Side-chain edits in a minibinder against a DUF7716 protein

The target is a DUF7716 domain-containing protein from Pseudomonadota.

Target sequence: MATAPRRLPNEFASTMRLLDAISDLSNLNDNDTIFARKPWTHQSEACVAPLDRESRVPEAIKKLGLDYFLEVSVANEILAVFGERTPTIDEVCELILFYAENDAFPEWIFPSSS

Starting binder sequence: MSVSIYTVILRIVRHPNGRLQWDGLEIDGEPVLIWQIRAEIHAAIDRLGLDPEDFPVLQPVDRTVTLRYDEDRNRLEIIPQ

Structure prediction before any mutation:
């Protein structure tokens, strides 16, 4: 086994489902960003790549019709809301999608009052 | 020359692990989605030097801050009031 496959040029880097990127967050580069086709669902076409040198959506990504979704580093920080609990993939996906769409945590994250 | 300055209410929540994180921002009671680089906002919050002990776990707390966004450089700065 020599090396991992080299990523092809970003203009046509393989796309994936958004759920795949979310499920693989711990293996993604913190300096990369997730881009996804709106409307955002776990089945949305997505791609992981760095922002351009001005911290904007790269032109090749725009040509794929994908929008800025969320930085990998931010997605990983969001998951800290679970504390020591290990969330299910459904909880992770719901949280990440909501946060990207709303710039806020969903209400179910917060302790309910009696 | 494309610098925008906002006085915003920054909603901050404390994680169970003690870290502070952004939970939205408002101008005049309306939610504002004004950038596409949320990591810059998270880094700017860290630079505010807030004391995590002032924030109860998973209970959002509002802070009024000044947000300066330089559109040409795609950079932002958050300044406490």
């Amino acid at each position: 086994m020599a090396t991992a496959p080299r990523r092809l040029p970003n203009e046509f880097a393989s796309t994936m489902r958004l759920l795949d990127a979310i499920s693989d967050l711990s293996n993604l580069n913190d300096n990369d960003t997730i881009f996804a086709r709106k409307p955002w669902t776990h089945q949305s076409e997505a791609c992981v790549a760095p922002l351009d040198r001005e911290s904007r959506v790269p032109e090749a990504i725009k040509k794929l019709g994908l929008d800025y979704f969320l930085e990998v580093s931010v997605a990983n920080e969001i998951l800290a809301v679970f504390g020591e609990r290990t969330p299910t993939i459904d909880e992770v996906c719901e949280l990440i999608l909501f946060y990207a769409e709303n710039d806020a945590f969903p209400e179910w994250i917060f302790p309910s009052s009696s | 020359m494309s610098v925008s300055i906002y006085t915003v209410i920054l909603r901050i929540v404390r994680h169970p692990n003690g870290r502070l994180q952004w939970d939205g921002l408002e101008i005049d009671g309306e939610p504002v989605l004004i950038w596409q680089i949320r990591a810059e906002i998270h880094a700017a919050i860290d630079r505010l030097g807030l004391d995590p002990e002032d924030f109860p776990v998973l209970q959002p707390v509002d802070r009024t801050v000044t947000l300066r966004y330089d559109e040409d450089r795609n950079r932002l700065e958050i300044i406490p009031q």

Every structure and binding outcome described here comes from computational prediction rather than measurement.

Trial 1 changes proline 16 to leucine in a loop of the starting binder. The predicted verdict is detrimental. Pro16 rests against target Val81 and Gly83, whereas the leucine variant cannot be placed reliably on the target. Both side chains are nonpolar, so proline's ring may matter for shaping the loop.

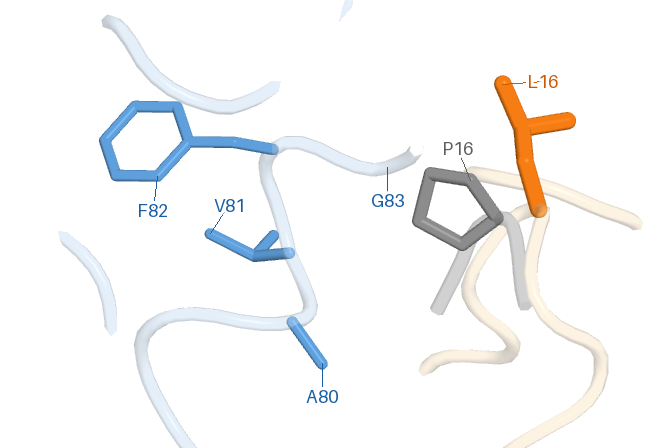
Proline 16 to leucine, overlaid on the earlier pose near target Val81 and Gly83, with the old side chain gray, the new one orange and target residues blue. These views use one predicted model apiece and draw its polar contacts as dashes; some don't hold up in repeat predictions, and the text doesn't count them.

Trial 2 changes arginine 19 to glycine and glutamine 36 to asparagine. This form is predicted to grip the target less tightly. Arg19, in the second strand, makes a salt bridge with target Glu77, and loop residue Gln36 lies against target Tyr68. The variant's placement is uncertain, and the two effects cannot be separated.

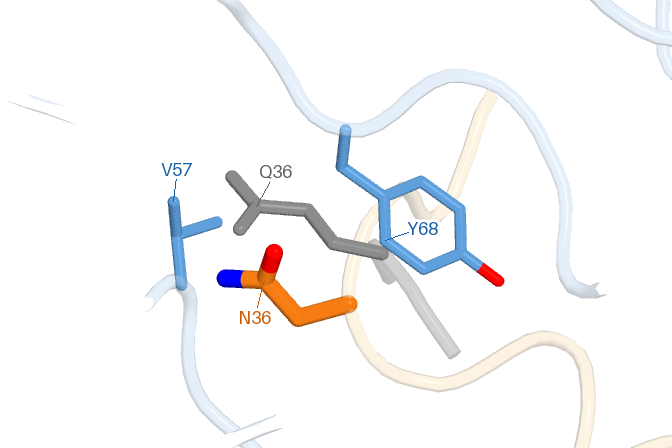
Glutamine 36 to asparagine, with target Val57 and Tyr68.

Trial 3 changes tryptophan 22 to methionine in the second strand. With this edit, the complex is expected to be far more stable, and the variant becomes the current lead. Either residue touches target Asp103 and hydrogen-bonds through its backbone to target Tyr99. Elsewhere, binder Arg38 gains contact with target Ala100, while binder Asp23 loses target Ala104. Slender, flexible methionine may fit more easily than a bulky ring, but the contacts do not explain so large a gain.

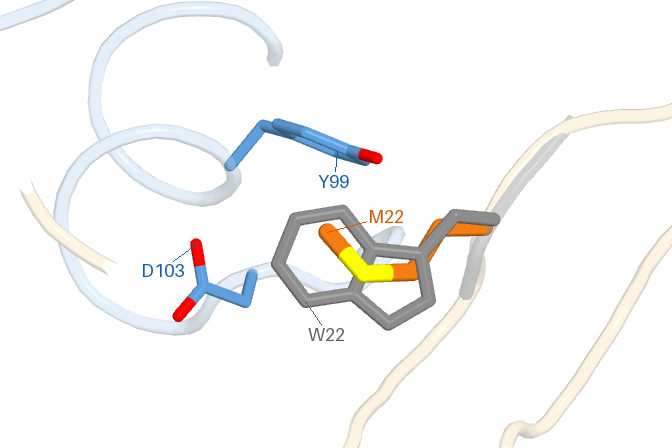
Tryptophan 22 to methionine, with target Tyr99 and Asp103.

Trial 4 changes histidine 42 to arginine in the first helix. The computed effect is harmful. His42 sits against target Val74 and hydrogen-bonds to target Tyr99; arginine only grazes Val74, and binder Arg38 loses its packing against target Ala100. Arginine's large end group may be awkward to accommodate here.

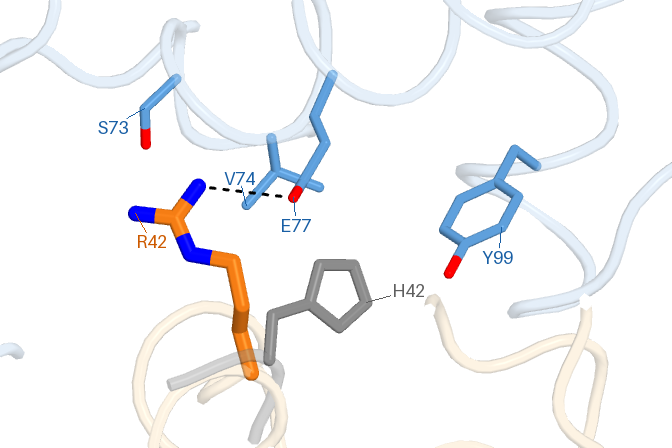
Histidine 42 to arginine, with target Val74 and Tyr99.

Trial 5 changes leucine 58 to tyrosine and proline 60 to glutamate. The predicted grip is far weaker. In the current lead, these loop residues meet target Pro111 and Phe110, respectively; the variant has no dependable binding position. Larger, more polar groups plausibly suit this nonpolar patch poorly, though either edit could be responsible.

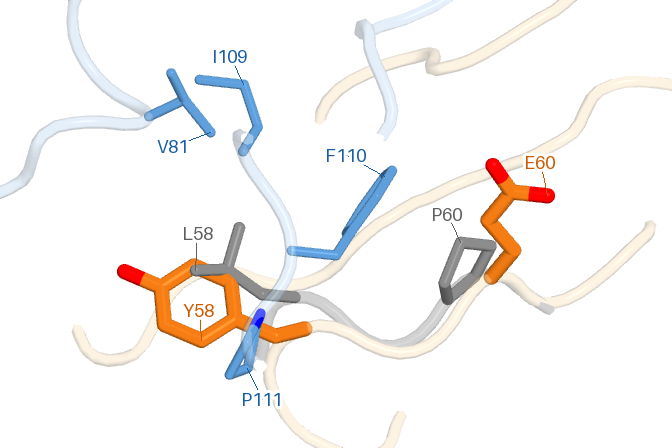
Leucine 58 to tyrosine and proline 60 to glutamate, overlaid on the earlier pose near target Phe110 and Pro111.

Trial 6 changes tryptophan 35 to arginine and histidine 42 to glutamine. The modelled complex is more stable, so both edits enter the current lead. Loop residue Trp35 only brushes target Tyr68 and Ala100, while Arg35 lies near target Lys38, another positive charge. Gln42 gives up histidine's contacts without forming steady new ones. These local changes do not explain the gain, and neither edit can be credited alone. Farther away, binder Val13 now reaches target Phe110, and binder His15 hydrogen-bonds to the backbone of target Glu77.

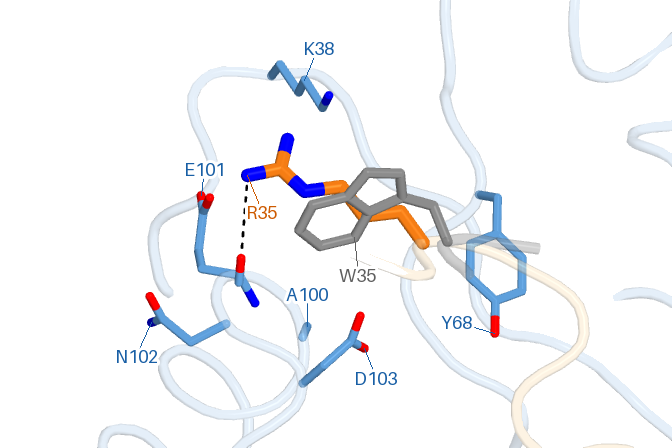
Tryptophan 35 to arginine, with target Lys38, Tyr68, Ala100 and Glu101.

Trial 7 changes isoleucine 34 to arginine in a loop. The prediction is unfavorable. A hydrogen bond from the Ile34 backbone to target Asp103 gives way to one from arginine to the backbone of target Glu101, and binder Leu33 loses contact with target Asn102. Branched isoleucine may hold this loop in a more suitable shape.

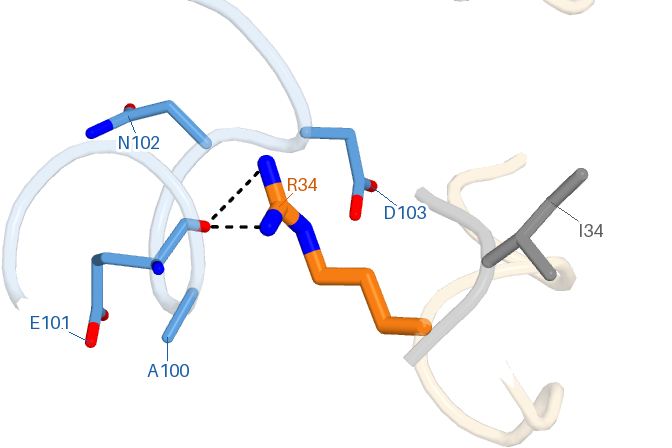
Isoleucine 34 to arginine, with target Glu101, Asn102 and Asp103.

Trial 8 changes aspartate 23 to glutamate in the second strand. This binder is expected to hold the target far less tightly. Asp23 lies against target Phe105 and hydrogen-bonds to its backbone, whereas the variant yields no trustworthy arrangement. The charge is unchanged, which suggests that one extra methylene spoils a close geometric fit.

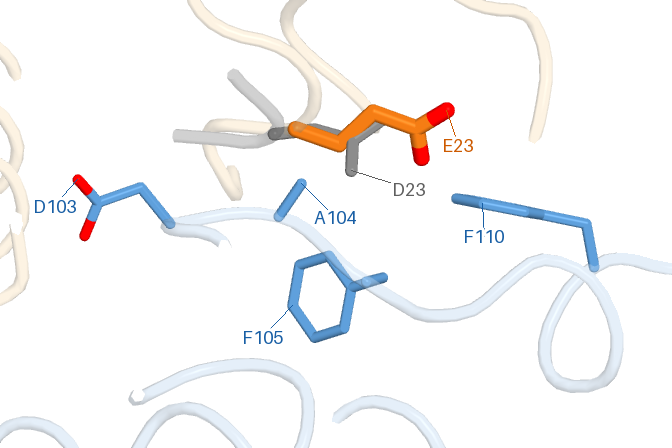
Aspartate 23 to glutamate, overlaid on the earlier pose near target Ala104 and Phe105.

Trial 9 changes arginine 38 to aspartate in the first helix. The complex is predicted to be far less stable. Arg38 forms a salt bridge with target Asp103, hydrogen-bonds with target Tyr68, Phe69, Glu71 and Ala100, and presses against target Leu70 and Val74. The variant's position is unresolved. Aspartate is probably too short for this network, and its charge could repel Asp103.

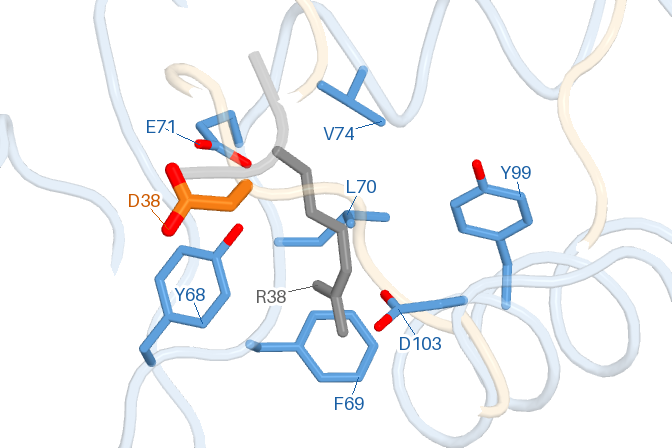
Arginine 38 to aspartate, overlaid on the earlier pose near target Tyr68, Glu71 and Asp103.

Trial 10 changes isoleucine 37 to histidine, just before the first helix. The computed verdict is beneficial, and the edit joins the current lead. Ile37 only skims target Ser55, Tyr68 and Glu71, whereas the His37 backbone hydrogen-bonds to that glutamate. Binder Arg38 trades packing against target Ala100 and Asp103 for packing and a salt bridge with target Glu71, and the backbone of binder Arg35 bonds to Asp103. The benefit may therefore come from how the whole loop settles.

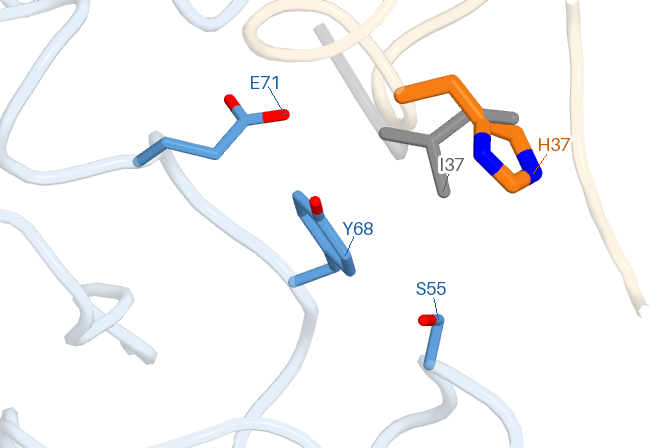
Isoleucine 37 to histidine, with target Ser55, Tyr68 and Glu71.

Trial 11 changes histidine 15 to valine in the first strand. The predicted grip is about as tight, so histidine stays. Valine keeps contact with target Ala80 and Val81, but loses target Ile78, Phe105 and the hydrogen bond to Val81's backbone. Among several shifts elsewhere, new hydrogen bonds from binder Gln21 and Gln36 may compensate.

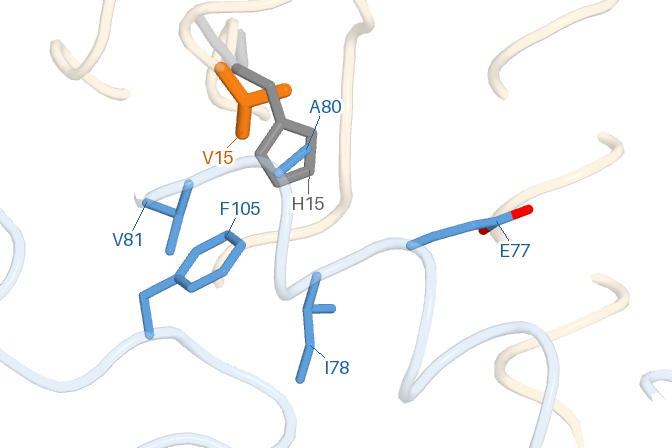
Histidine 15 to valine, with target Ile78, Ala80, Val81 and Phe105.

Trial 12 changes glutamine 21 to arginine and glutamine 36 to leucine. With both edits, the complex is expected to be far less stable. Gln21, in the second strand, nestles against target Glu77, Ile78 and Phe105, while Gln36 meets target Tyr68. One edit adds length and charge, and the other removes a polar amide. Without a reliable model of the bound variant, the cause remains open.

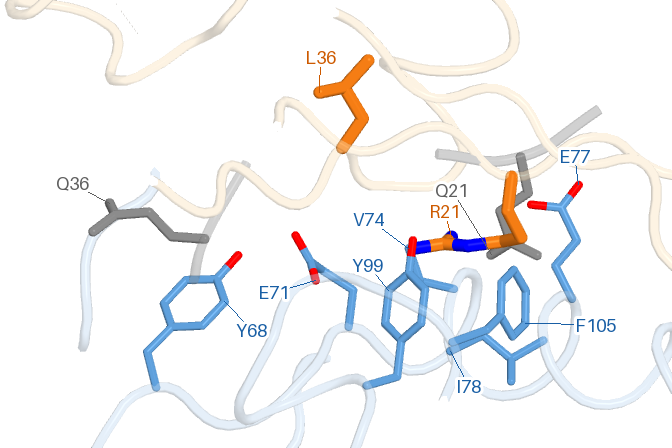
Glutamine 21 to arginine and glutamine 36 to leucine, overlaid on the earlier pose near target Tyr68, Glu77, Ile78 and Phe105.

Trial 13 changes arginine 19 to alanine. The edit is predicted to be inconsequential and is not kept. The salt bridge to target Glu77 disappears without replacement, so it seems dispensable. The loss in trial 2 thus more likely reflects glycine's flexibility, the shorter side chain at position 36, or both.

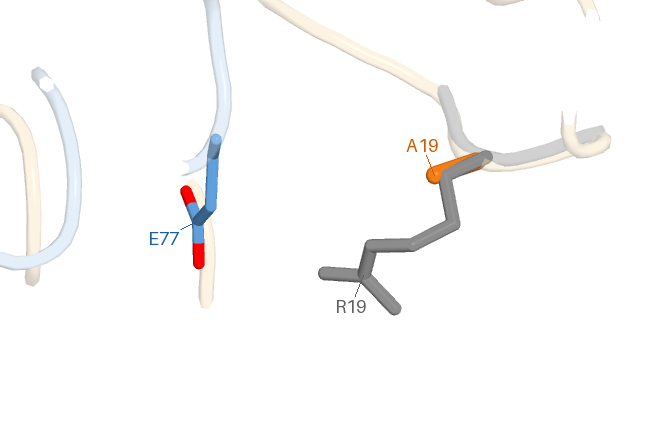
Arginine 19 to alanine, with target Glu77.

Trial 14 changes the binder's own glutamate 71 to alanine. In the model, this form grips about as tightly, and the current lead stands. The loop glutamate makes only glancing contact with target Arg56, while alanine hydrogen-bonds to it through the backbone. The negative charge apparently contributes little.

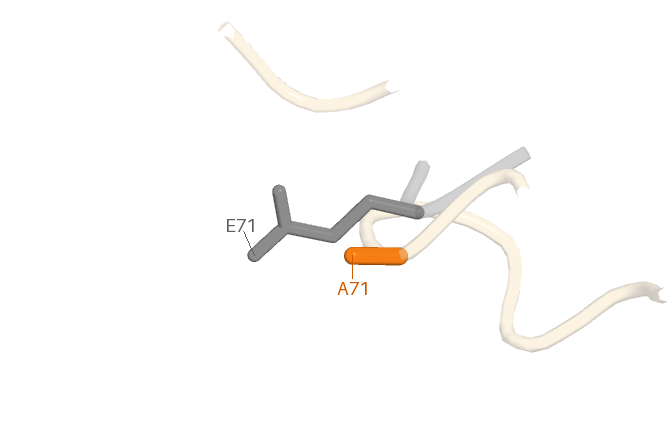
Binder glutamate 71 to alanine, with no target residue close enough to be drawn.

Trial 15 changes leucine 58 to glutamate. The computed complex is less stable. Leu58 now rests against target Val81 and Pro111, whereas glutamate meets target Phe110 instead. Binder His15 and His37 also lose hydrogen bonds to target Val81 and Glu71, respectively. A charge probably suits this nonpolar surface poorly, consistent with trial 5.

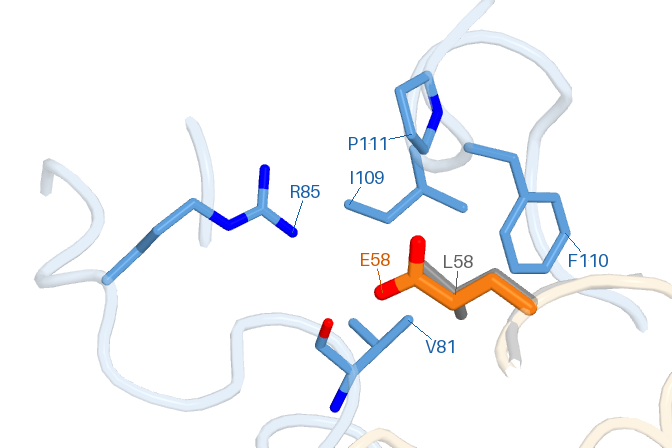
Leucine 58 to glutamate, with target Val81, Phe110 and Pro111.

Trial 16 changes asparagine 17 to phenylalanine and glutamine 42 to lysine. The predicted effect is about neutral, and neither edit is kept. Loop residue Asn17 scarcely reaches target Ala80, while phenylalanine lies against target Gly83 and Glu84. Lys42 adds a salt bridge to target Glu77 where glutamine has no steady partner. Binder His15, however, loses contact with target Ile78 and its hydrogen bond to target Val81, which may offset the additions.

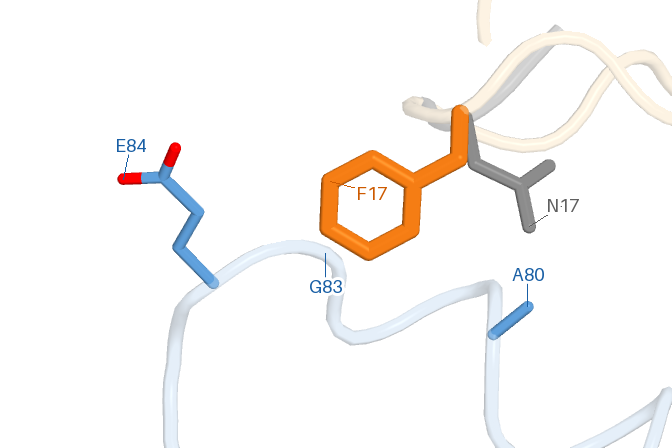
Asparagine 17 to phenylalanine, with target Ala80, Gly83 and Glu84.

The best design overall comes from trial 10 and carries tryptophan 22 to methionine, tryptophan 35 to arginine, isoleucine 37 to histidine and histidine 42 to glutamine. It is predicted to bind far better than the start, with a confidently modelled interface.

Final binder sequence: MSVSIYTVILRIVRHPNGRLQMDGLEIDGEPVLIRQHRAEIQAAIDRLGLDPEDFPVLQPVDRTVTLRYDEDRNRLEIIPQ

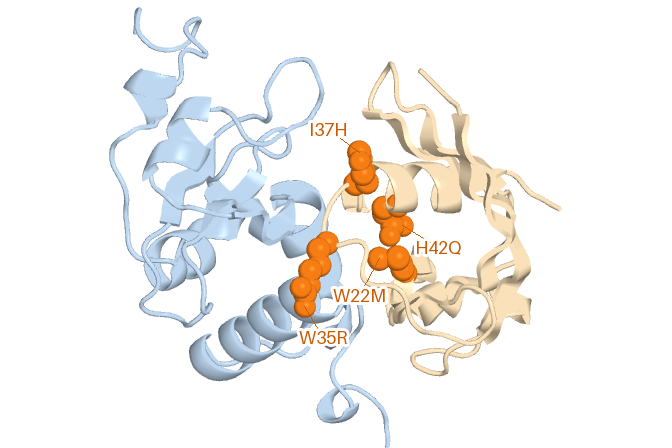
The whole final complex, with the target pale blue, the binder pale orange and side chains that differ from the start as orange spheres.

For this target, the predictions favor a long, positive side chain at binder position 38, where arginine pairs with target Glu71 and Asp103. In the preceding loop they favor Ile34 and His37, both bonding through their backbones. Arg35, which pairs with target Glu101 in the final model, is supported only together with Gln42. In the second strand they favor flexible methionine at 22 and short aspartate at 23, beside target Asp103 and Phe105. The nonpolar surface around target Val81, Phe110 and Pro111 is suited by binder Pro16, Leu58 and probably Pro60.

The predictions argue against negative charge at binder positions 38 and 58, lengthening Asp23, leucine at 16, and arginine at 34 or 42. Binder Gln21 and Gln36 are prudent to keep, although the evidence comes only from paired edits. Binder positions 15, 19 and 71 appear more forgiving, accepting valine, alanine and alanine, respectively, with little predicted change.